The binder covered a surface built from a helix, neighbouring strands and a long loop, where exposed aliphatic and aromatic side chains lay among lysines and glutamates. This surface belonged to the Phage-Barnase-EndoU-ColicinE5/D-RelE like nuclease 3 domain-containing protein of Candidatus Yanofskybacteria.

The target sequence, possibly a single domain of that protein, was: MTNEEFDKFKLEFEARYKLIGEIRCPYFQEPVIFNAKGLEHLKFMRKHHARTIEEQTVRIKLFPLAQEIINTTRTIQGISHTHHFEVERTNQRSETKLLPVSYYEFVAILNEKRVRVVVKQISNGPKFFWSVIPFWKIDKNNNRWKMNYGNPELD

The starting design, a 66-residue minibinder, was: NEIIEEIIEHAMWLYQDFGFTESELAAFARFMASDFPDFTEEELRELFRRLRRAIRRYRRRRRRRQ

Here is the predicted structure of the unmutated complex.
């Protein structure tokens, strides 16, 4: 895929993403929001660290499965509660604060392969889509693979 | 080689179930191989040869099922 083909592919995806709004999740019995933070995380691992075209392509092509998993799941694979520096904006100002953050991990199996979906929540705010990645069976401690760093904030 | 096998297994899953093109699979395989510092040029050539063969086998099986 050329850079021009990817730019068109990504723009079409972003337009569709912005129309989703929210999806009810049976496990939470409440909505999961598809907001700008989730969209940015498909493109960036962290501030100033853009994902490669290859990685972005995988995530974008798996994304419809993330919508399906969130909308149908009644089980959860993992929950992590921690603290992370988050940017809050008020009156055109930005402020970085250390806030409590939760990561909710869902796994689905398709043709004996696993897909991992992460939903994030900052403090007591809304739950929102954060990540979708394939799950690898090779030992991560010896041979870490792209998209599976073992940290839900970066994955 | 276990690494080559896992890369091919996941590439074929993406191809079959998520509509990846052959060029996207080639890019995926190269991207994944880059995490392994001991991956030689010979191993990379073998990876692509086996990936093309797997795609051809899948296409033949799919035609017979039509």
């Amino acid at each position: 895929m050329t850079n021009e083909e990817f730019d068109k592919f990504k723009l079409e995806f972003e337009a569709r993403y912005k129309l989703i709004g929210e999806i009810r999740c049976p496990y939470f019995q409440e909505p999961v929001i598809f907001n700008a933070k989730g969209l940015e995380h498909l493109k960036f691992m962290r501030k100033h660290h853009a994902r490669t075209i290859e990685e972005q392509t995988v995530r974008i092509k798996l994304f419809p499965l993330a919508q399906e998993i969130i909308n149908t799941t009644r089980t959860i694979q993992g929950i992590s509660h921690t603290h992370h520096f988050e940017v809050e904006r008020t009156n055109q100002r930005s402020e970085t604060k250390l806030l409590p953050v939760s990561y909710y991990e869902f796994v689905a199996i398709l043709n004996e392969k696993r897909v991992r979906v992460v939903v994030k929540q900052i403090s007591n705010g809304p739950k929102f889509f954060w990540s979708v990645i394939p799950f690898w069976k090779i030992d991560k401690n010896n041979n870490r693979w792209k998209m599976n760093y073992g940290n839900p904030e970066l994955d | 080689n276990e690494i080559i096998e896992e890369i091919i297994e996941h590439a074929m899953w993406l191809y079959q179930d998520f509509g990846f093109t052959e060029s996207e699979l080639a890019a995926f395989a190269r991207f994944m191989a880059s995490d392994f510092p001991d991956f030689t040029e010979e191993e990379l050539r073998e990876l692509f040869r086996r990936l093309r063969r797997a795609i051809r086998r899948y296409r033949r099986r799919r035609r017979r099922r039509q």

Two binder helices and the loop between them formed most of the interface. At one end, binder Phe18 and Phe20 lay against the target helix carrying Val58, Lys61 and Leu62. At the other, binder Met32, Asp35 and Phe36 met the target loop around Trp145. Each variant was made from the best design so far, called the template, and compared with it. All structures and effects on binding were computed rather than measured, and may be mistaken.

Phe20Gln reduced predicted binding. In the loop between the binder's helices, the phenylalanine had rested against target Thr57, Val58 and Lys61, and with glutamine the binder could not be placed reliably. A flexible amide was probably a poor replacement for a ring on this largely nonpolar patch.

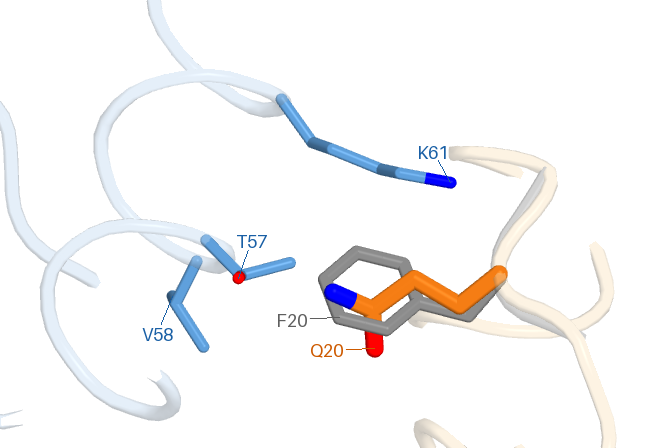
Phe20Gln is laid onto the template's pose near target Thr57, Val58 and Lys61, with the old side chain gray, the new one orange and target residues blue. The close-ups each come from a single predicted structure, whose polar contacts are dashed; the discussion ignores those that don't recur across predictions.

Phe18Lys, at the end of the first helix, also ranked worse. The ring had lain among target Leu62, Leu65 and Leu110, and the variant had no dependable pose. Those leucines offered nothing to compensate a charge drawn out of water, which may explain the loss.

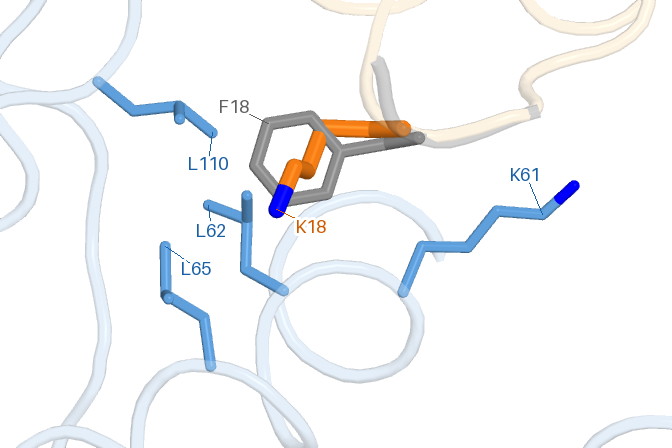
Phe18Lys is superimposed on the template's pose beside target Lys61, Leu62, Leu65 and Leu110.

With Glu2Phe, predicted binding was essentially unchanged. Near the binder's amino terminus, both side chains only grazed target Ile138. Binder Ser34 gained a hydrogen bond to target Lys146, while binder Glu6 lost its bond to the backbone of target Lys137 and, along with Ile7, its contact with target Trp145. The starting design remained the template.

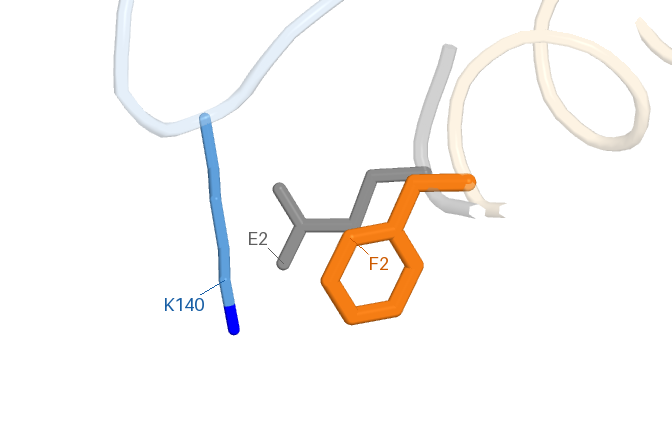
Glu2Phe is shown with target Lys140.

Phe20Trp improved predicted binding and became the template. The indole kept the contacts with target Val58 and Lys61 and exchanged Thr57 for Leu62. The pose shifted, bringing binder Trp13, Glu24 and Ala27 against target Leu110, Lys61 and Glu54, respectively. Some contacts were lost, including that of binder Phe18 with target Leu62. The larger ring probably covered the target helix more fully, although the shift may also have contributed.

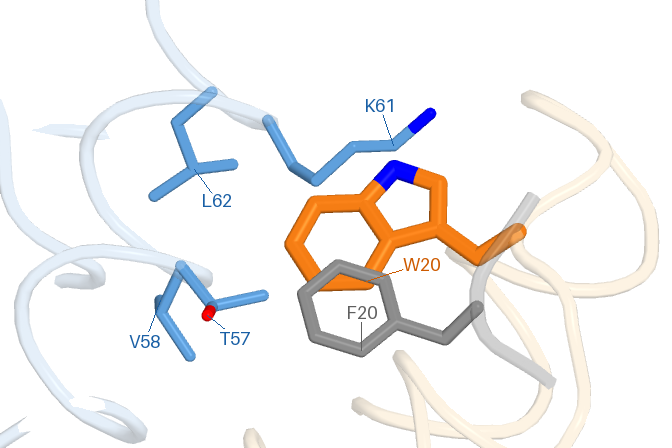
Phe20Trp is shown against target Thr57, Val58, Lys61 and Leu62.

The pair Trp13Asp and Trp20Glu ranked far worse. Binder Trp13, on the first helix, had covered target Leu110, Asn111, Lys113 and Val115, while Trp20 had covered the target helix. With carboxylates replacing both indoles, no convincing complex emerged. Loss of buried nonpolar surface was the likely cause, but the damage could not be divided between the substitutions.

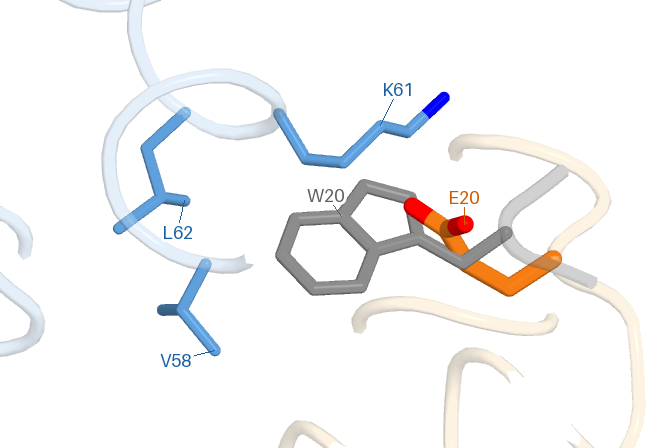
Trp20Glu is laid onto the template's pose near target Val58, Lys61 and Leu62.

Predicted binding fell sharply with Trp20Met. The indole's seat on target Val58, Lys61 and Leu62 gave way to an uncertain pose. Since methionine is also nonpolar, the result suggested that this patch needed a broad, rigid ring as well as hydrophobicity.

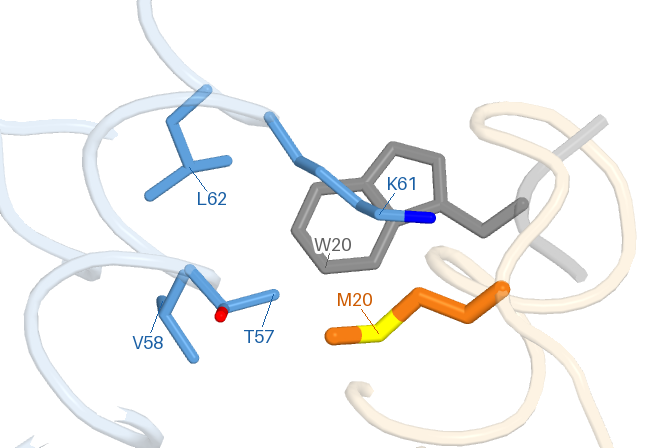
Trp20Met is shown with target Thr57, Val58, Lys61 and Leu62.

Ile3Met combined with Phe31Leu ranked much worse. Binder Ile3 had made no consistent target contact, whereas Phe31, on the second helix, had lain across target Glu54, Glu55 and Val58. The variant could not be positioned with confidence. Removal of the ring was the more plausible cause, although neither substitution was tested alone.

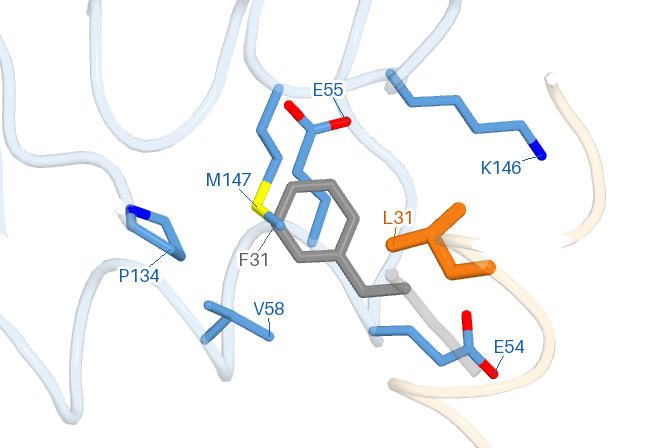
Phe31Leu is shown among target Glu54, Glu55, Val58, Pro134, Lys146 and Met147.

Leu14Asp greatly reduced predicted binding. The leucine had only brushed target Leu62, so its direct contact did not explain why the variant lacked a reliable pose. Aspartate is a poor helix former and costly to bury, and it may have disturbed the first helix where it supported binder Trp13 and Phe18.

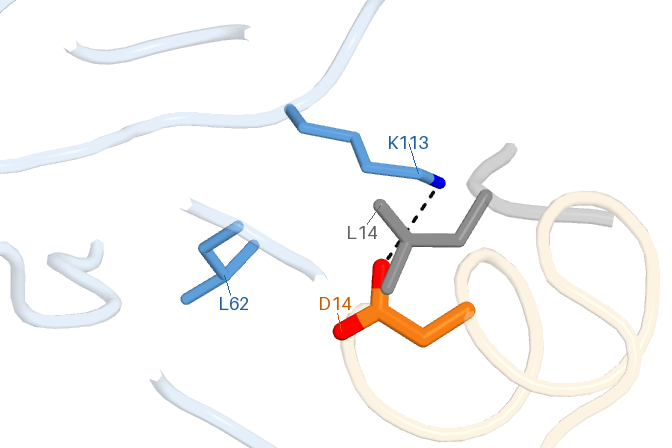
Leu14Asp is shown with target Leu62 and Lys113.

Glu2Arg together with Asp35Thr ranked better, and both were carried forward. Binder Glu2 had lacked a steady partner in the template, but arginine reached target Ile138. At the end of the second helix, Asp35 had hydrogen-bonded to the backbone of target Lys146. Threonine held that backbone through its own main chain, formed a hydrogen bond with target Trp145 and touched Met147. Its hydroxyl and methyl groups plausibly suited this partly polar, partly nonpolar loop, but either substitution could have supplied the gain.

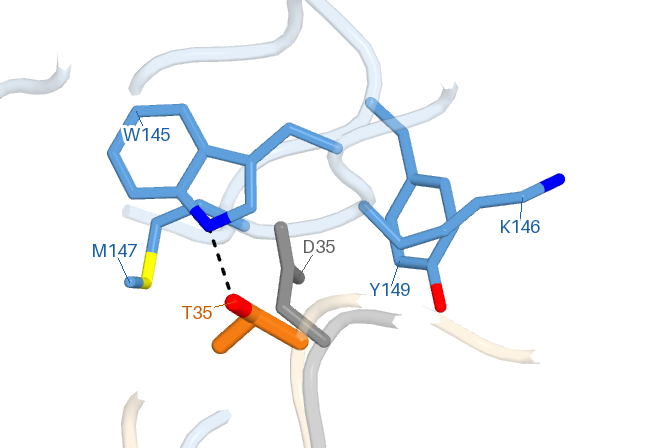
Asp35Thr is shown beside target Trp145, Lys146, Met147 and Tyr149.

A large drop in predicted binding followed His10Ser with Glu24Tyr. On the first helix, His10 had contacted target Lys113, Pro134 and Trp136, and on the second, Glu24 had formed a salt bridge with target Lys61. The variant had no trustworthy pose. Serine was probably too short to fill the histidine's place and tyrosine lacked the glutamate's charge, so either or both could have been responsible.

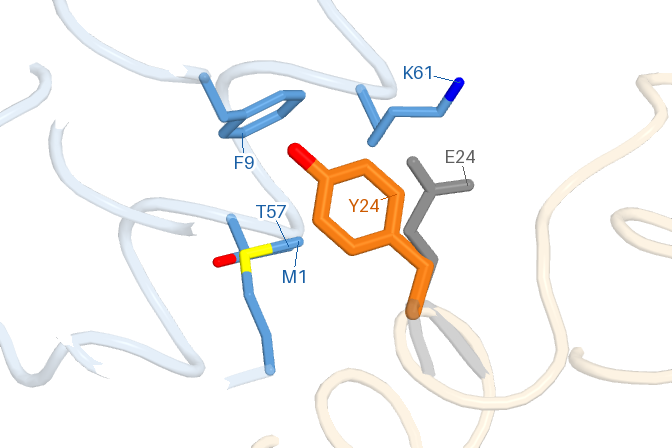
Glu24Tyr is superimposed on the template's pose near target Met1, Phe9, Thr57 and Lys61.

Glu24Lys alone ranked far worse. The glutamate had both leaned on target Lys61 and paired with its charge, and after the reversal the binder's placement was uncertain. Exchanging an attraction for a likely repulsion, next to the site occupied by binder Trp20, was the simplest explanation.

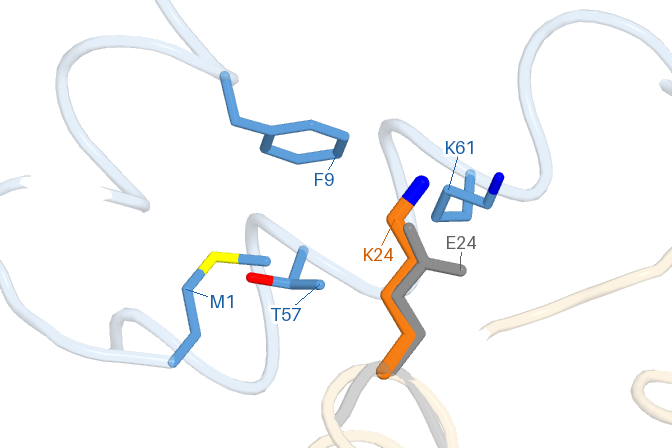
Glu24Lys is laid onto the template's pose with target Met1, Phe9, Thr57 and Lys61.

Predicted binding was strongly reduced by Phe28Trp. In the middle of the second helix, the phenylalanine had touched target Val58 and Pro134. Tryptophan kept both and added target Trp136, so the contacts did not account for the decline. The indole may have been too bulky for this central position.

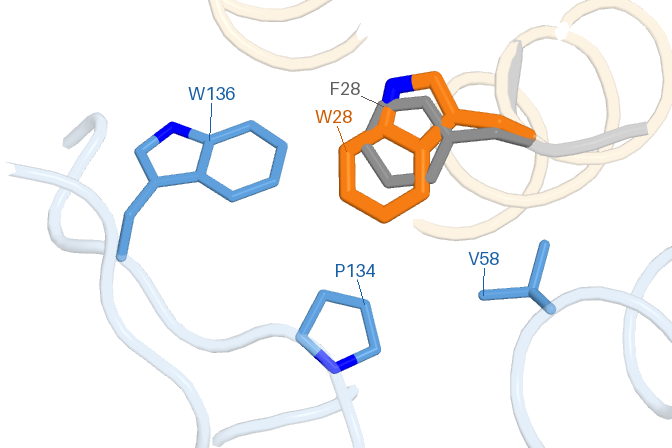
Phe28Trp is shown with target Val58, Pro134 and Trp136.

Glu9Ser ranked about level with the template and was not kept. On the first helix, the glutamate had made only glancing contact with target Lys113, whereas serine formed a hydrogen bond to it. Binder Met32 meanwhile lost contact with target Trp145. An exposed hydrogen bond competes with water, which may be why this one brought no clear benefit.

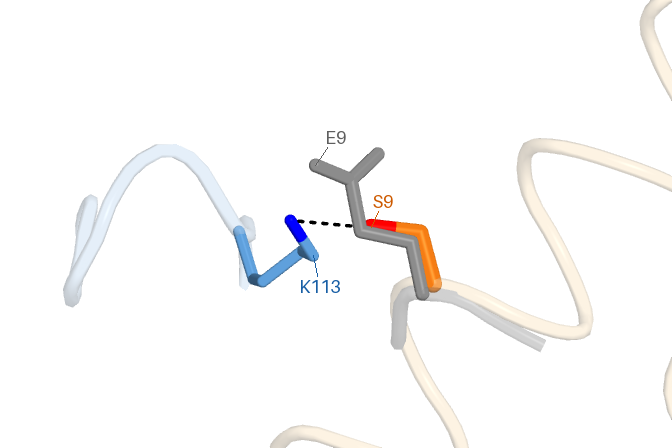
Glu9Ser is shown beside target Lys113.

Phe18Met paired with Met32Phe ranked much worse. Methionine at binder position 18 still touched target Leu65. On the second helix, the new phenylalanine kept target Trp136 and Trp145 but lost Pro134. Binder Phe28 and Phe31 also parted from that proline, and binder Ile7 from target Trp136. A rigid ring at position 32 may have disrupted the central packing, though the loss of the ring at 18 could also have mattered.

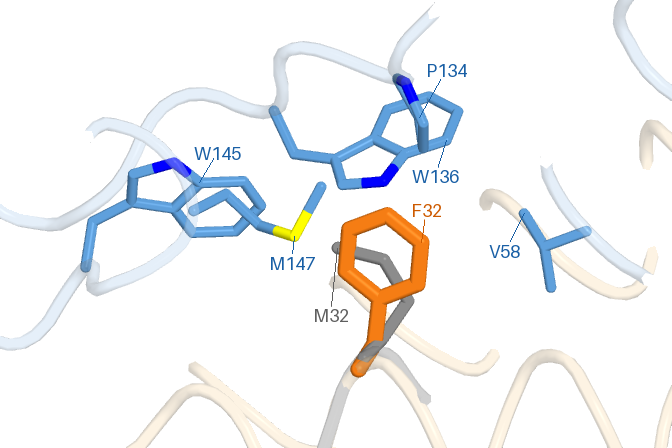
Met32Phe is shown among target Val58, Pro134, Trp136, Trp145 and Met147.

His10Tyr greatly improved predicted binding and entered the template. Like histidine, tyrosine lay against target Lys113 and Pro134, but it gave up Trp136 and formed a hydrogen bond to the backbone of target Arg114. Binder Met32 lost its contact with target Trp145. The longer side chain probably succeeded by combining ring packing with a bond to a strand backbone, a less mobile partner than an exposed lysine.

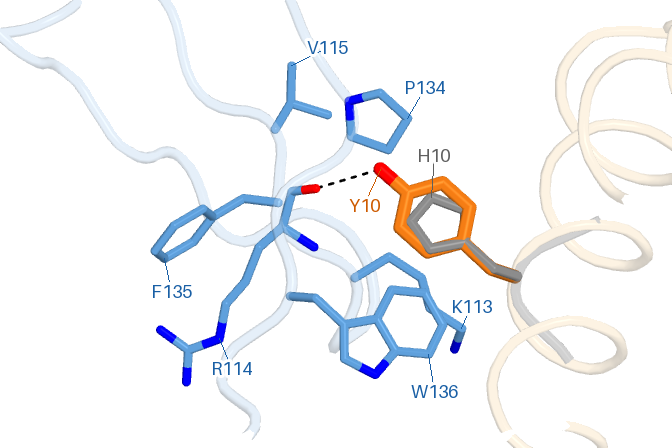
His10Tyr is shown with target Lys113, Arg114, Val115, Pro134, Phe135 and Trp136.

The reversion Trp20Phe ranked far worse. Phenylalanine retained target Lys61 and Leu62 but no longer reached Val58, and renewed contact between binder Phe18 and target Leu62 did not compensate. This supported the inference that spanning the patch took the full breadth of an indole.

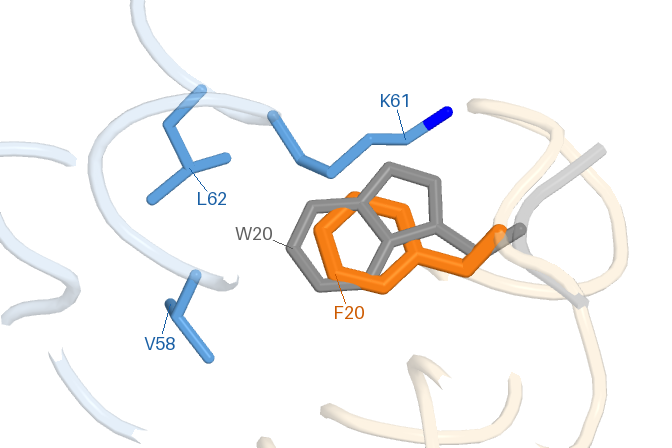
Trp20Phe is shown against target Val58, Lys61 and Leu62.

Trp13Gln reduced predicted binding by a wide margin. The tryptophan had covered target Leu110, Asn111 and Lys113. Glutamine lost Leu110, kept the others and hydrogen-bonded to the backbone of Asn111. Elsewhere, binder Glu9 gained a salt bridge with target Lys113 and binder Met32 reached target Met147, while binder Phe36 left target Trp136. The added interactions apparently could not replace the surface buried by the indole.

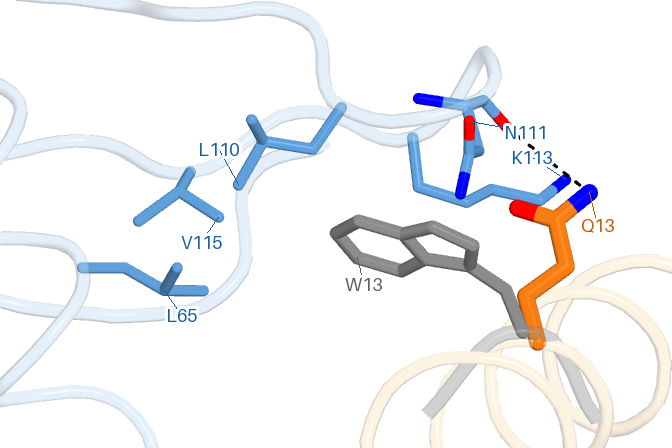
Trp13Gln is shown with target Leu65, Leu110, Asn111, Lys113 and Val115.

The best design overall carried Glu2Arg, His10Tyr, Phe20Trp and Asp35Thr. It ranked far better than the starting design, and its interface was modelled with confidence.

Its sequence was: NRIIEEIIEYAMWLYQDFGWTESELAAFARFMASTFPDFTEEELRELFRRLRRAIRRYRRRRRRRQ

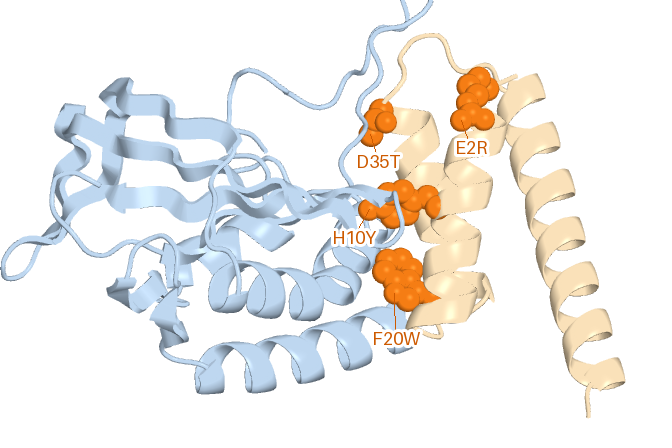
The whole final complex is shown with the target pale blue, the binder pale orange and the side chains that differ from the start as orange spheres.

On this target, the predictions favored a broad aromatic face supported by well-placed polar groups. The clearest preferences were for binder Trp20 across target Val58, Lys61 and Leu62, binder Trp13 over target Leu110, Asn111 and Lys113, and binder Tyr10 against target Pro134 and bonded to the Arg114 backbone. They also favored an acidic residue at binder position 24 opposite target Lys61, nonpolar residues at 14 and 18, and phenylalanine over tryptophan at 28. Support for binder Phe31 and Met32 around target Pro134, for Thr35 along the target loop and for binder Arg2 came only from paired substitutions.

The predictions disfavored smaller or polar replacements for either interface tryptophan, charges at binder positions 14 and 18, a positive charge facing target Lys61, and extra bulk beside target Pro134. Single substitutions at peripheral binder positions 2 and 9 made little difference, and new polar contacts were no substitute for aromatic side chains of the right size.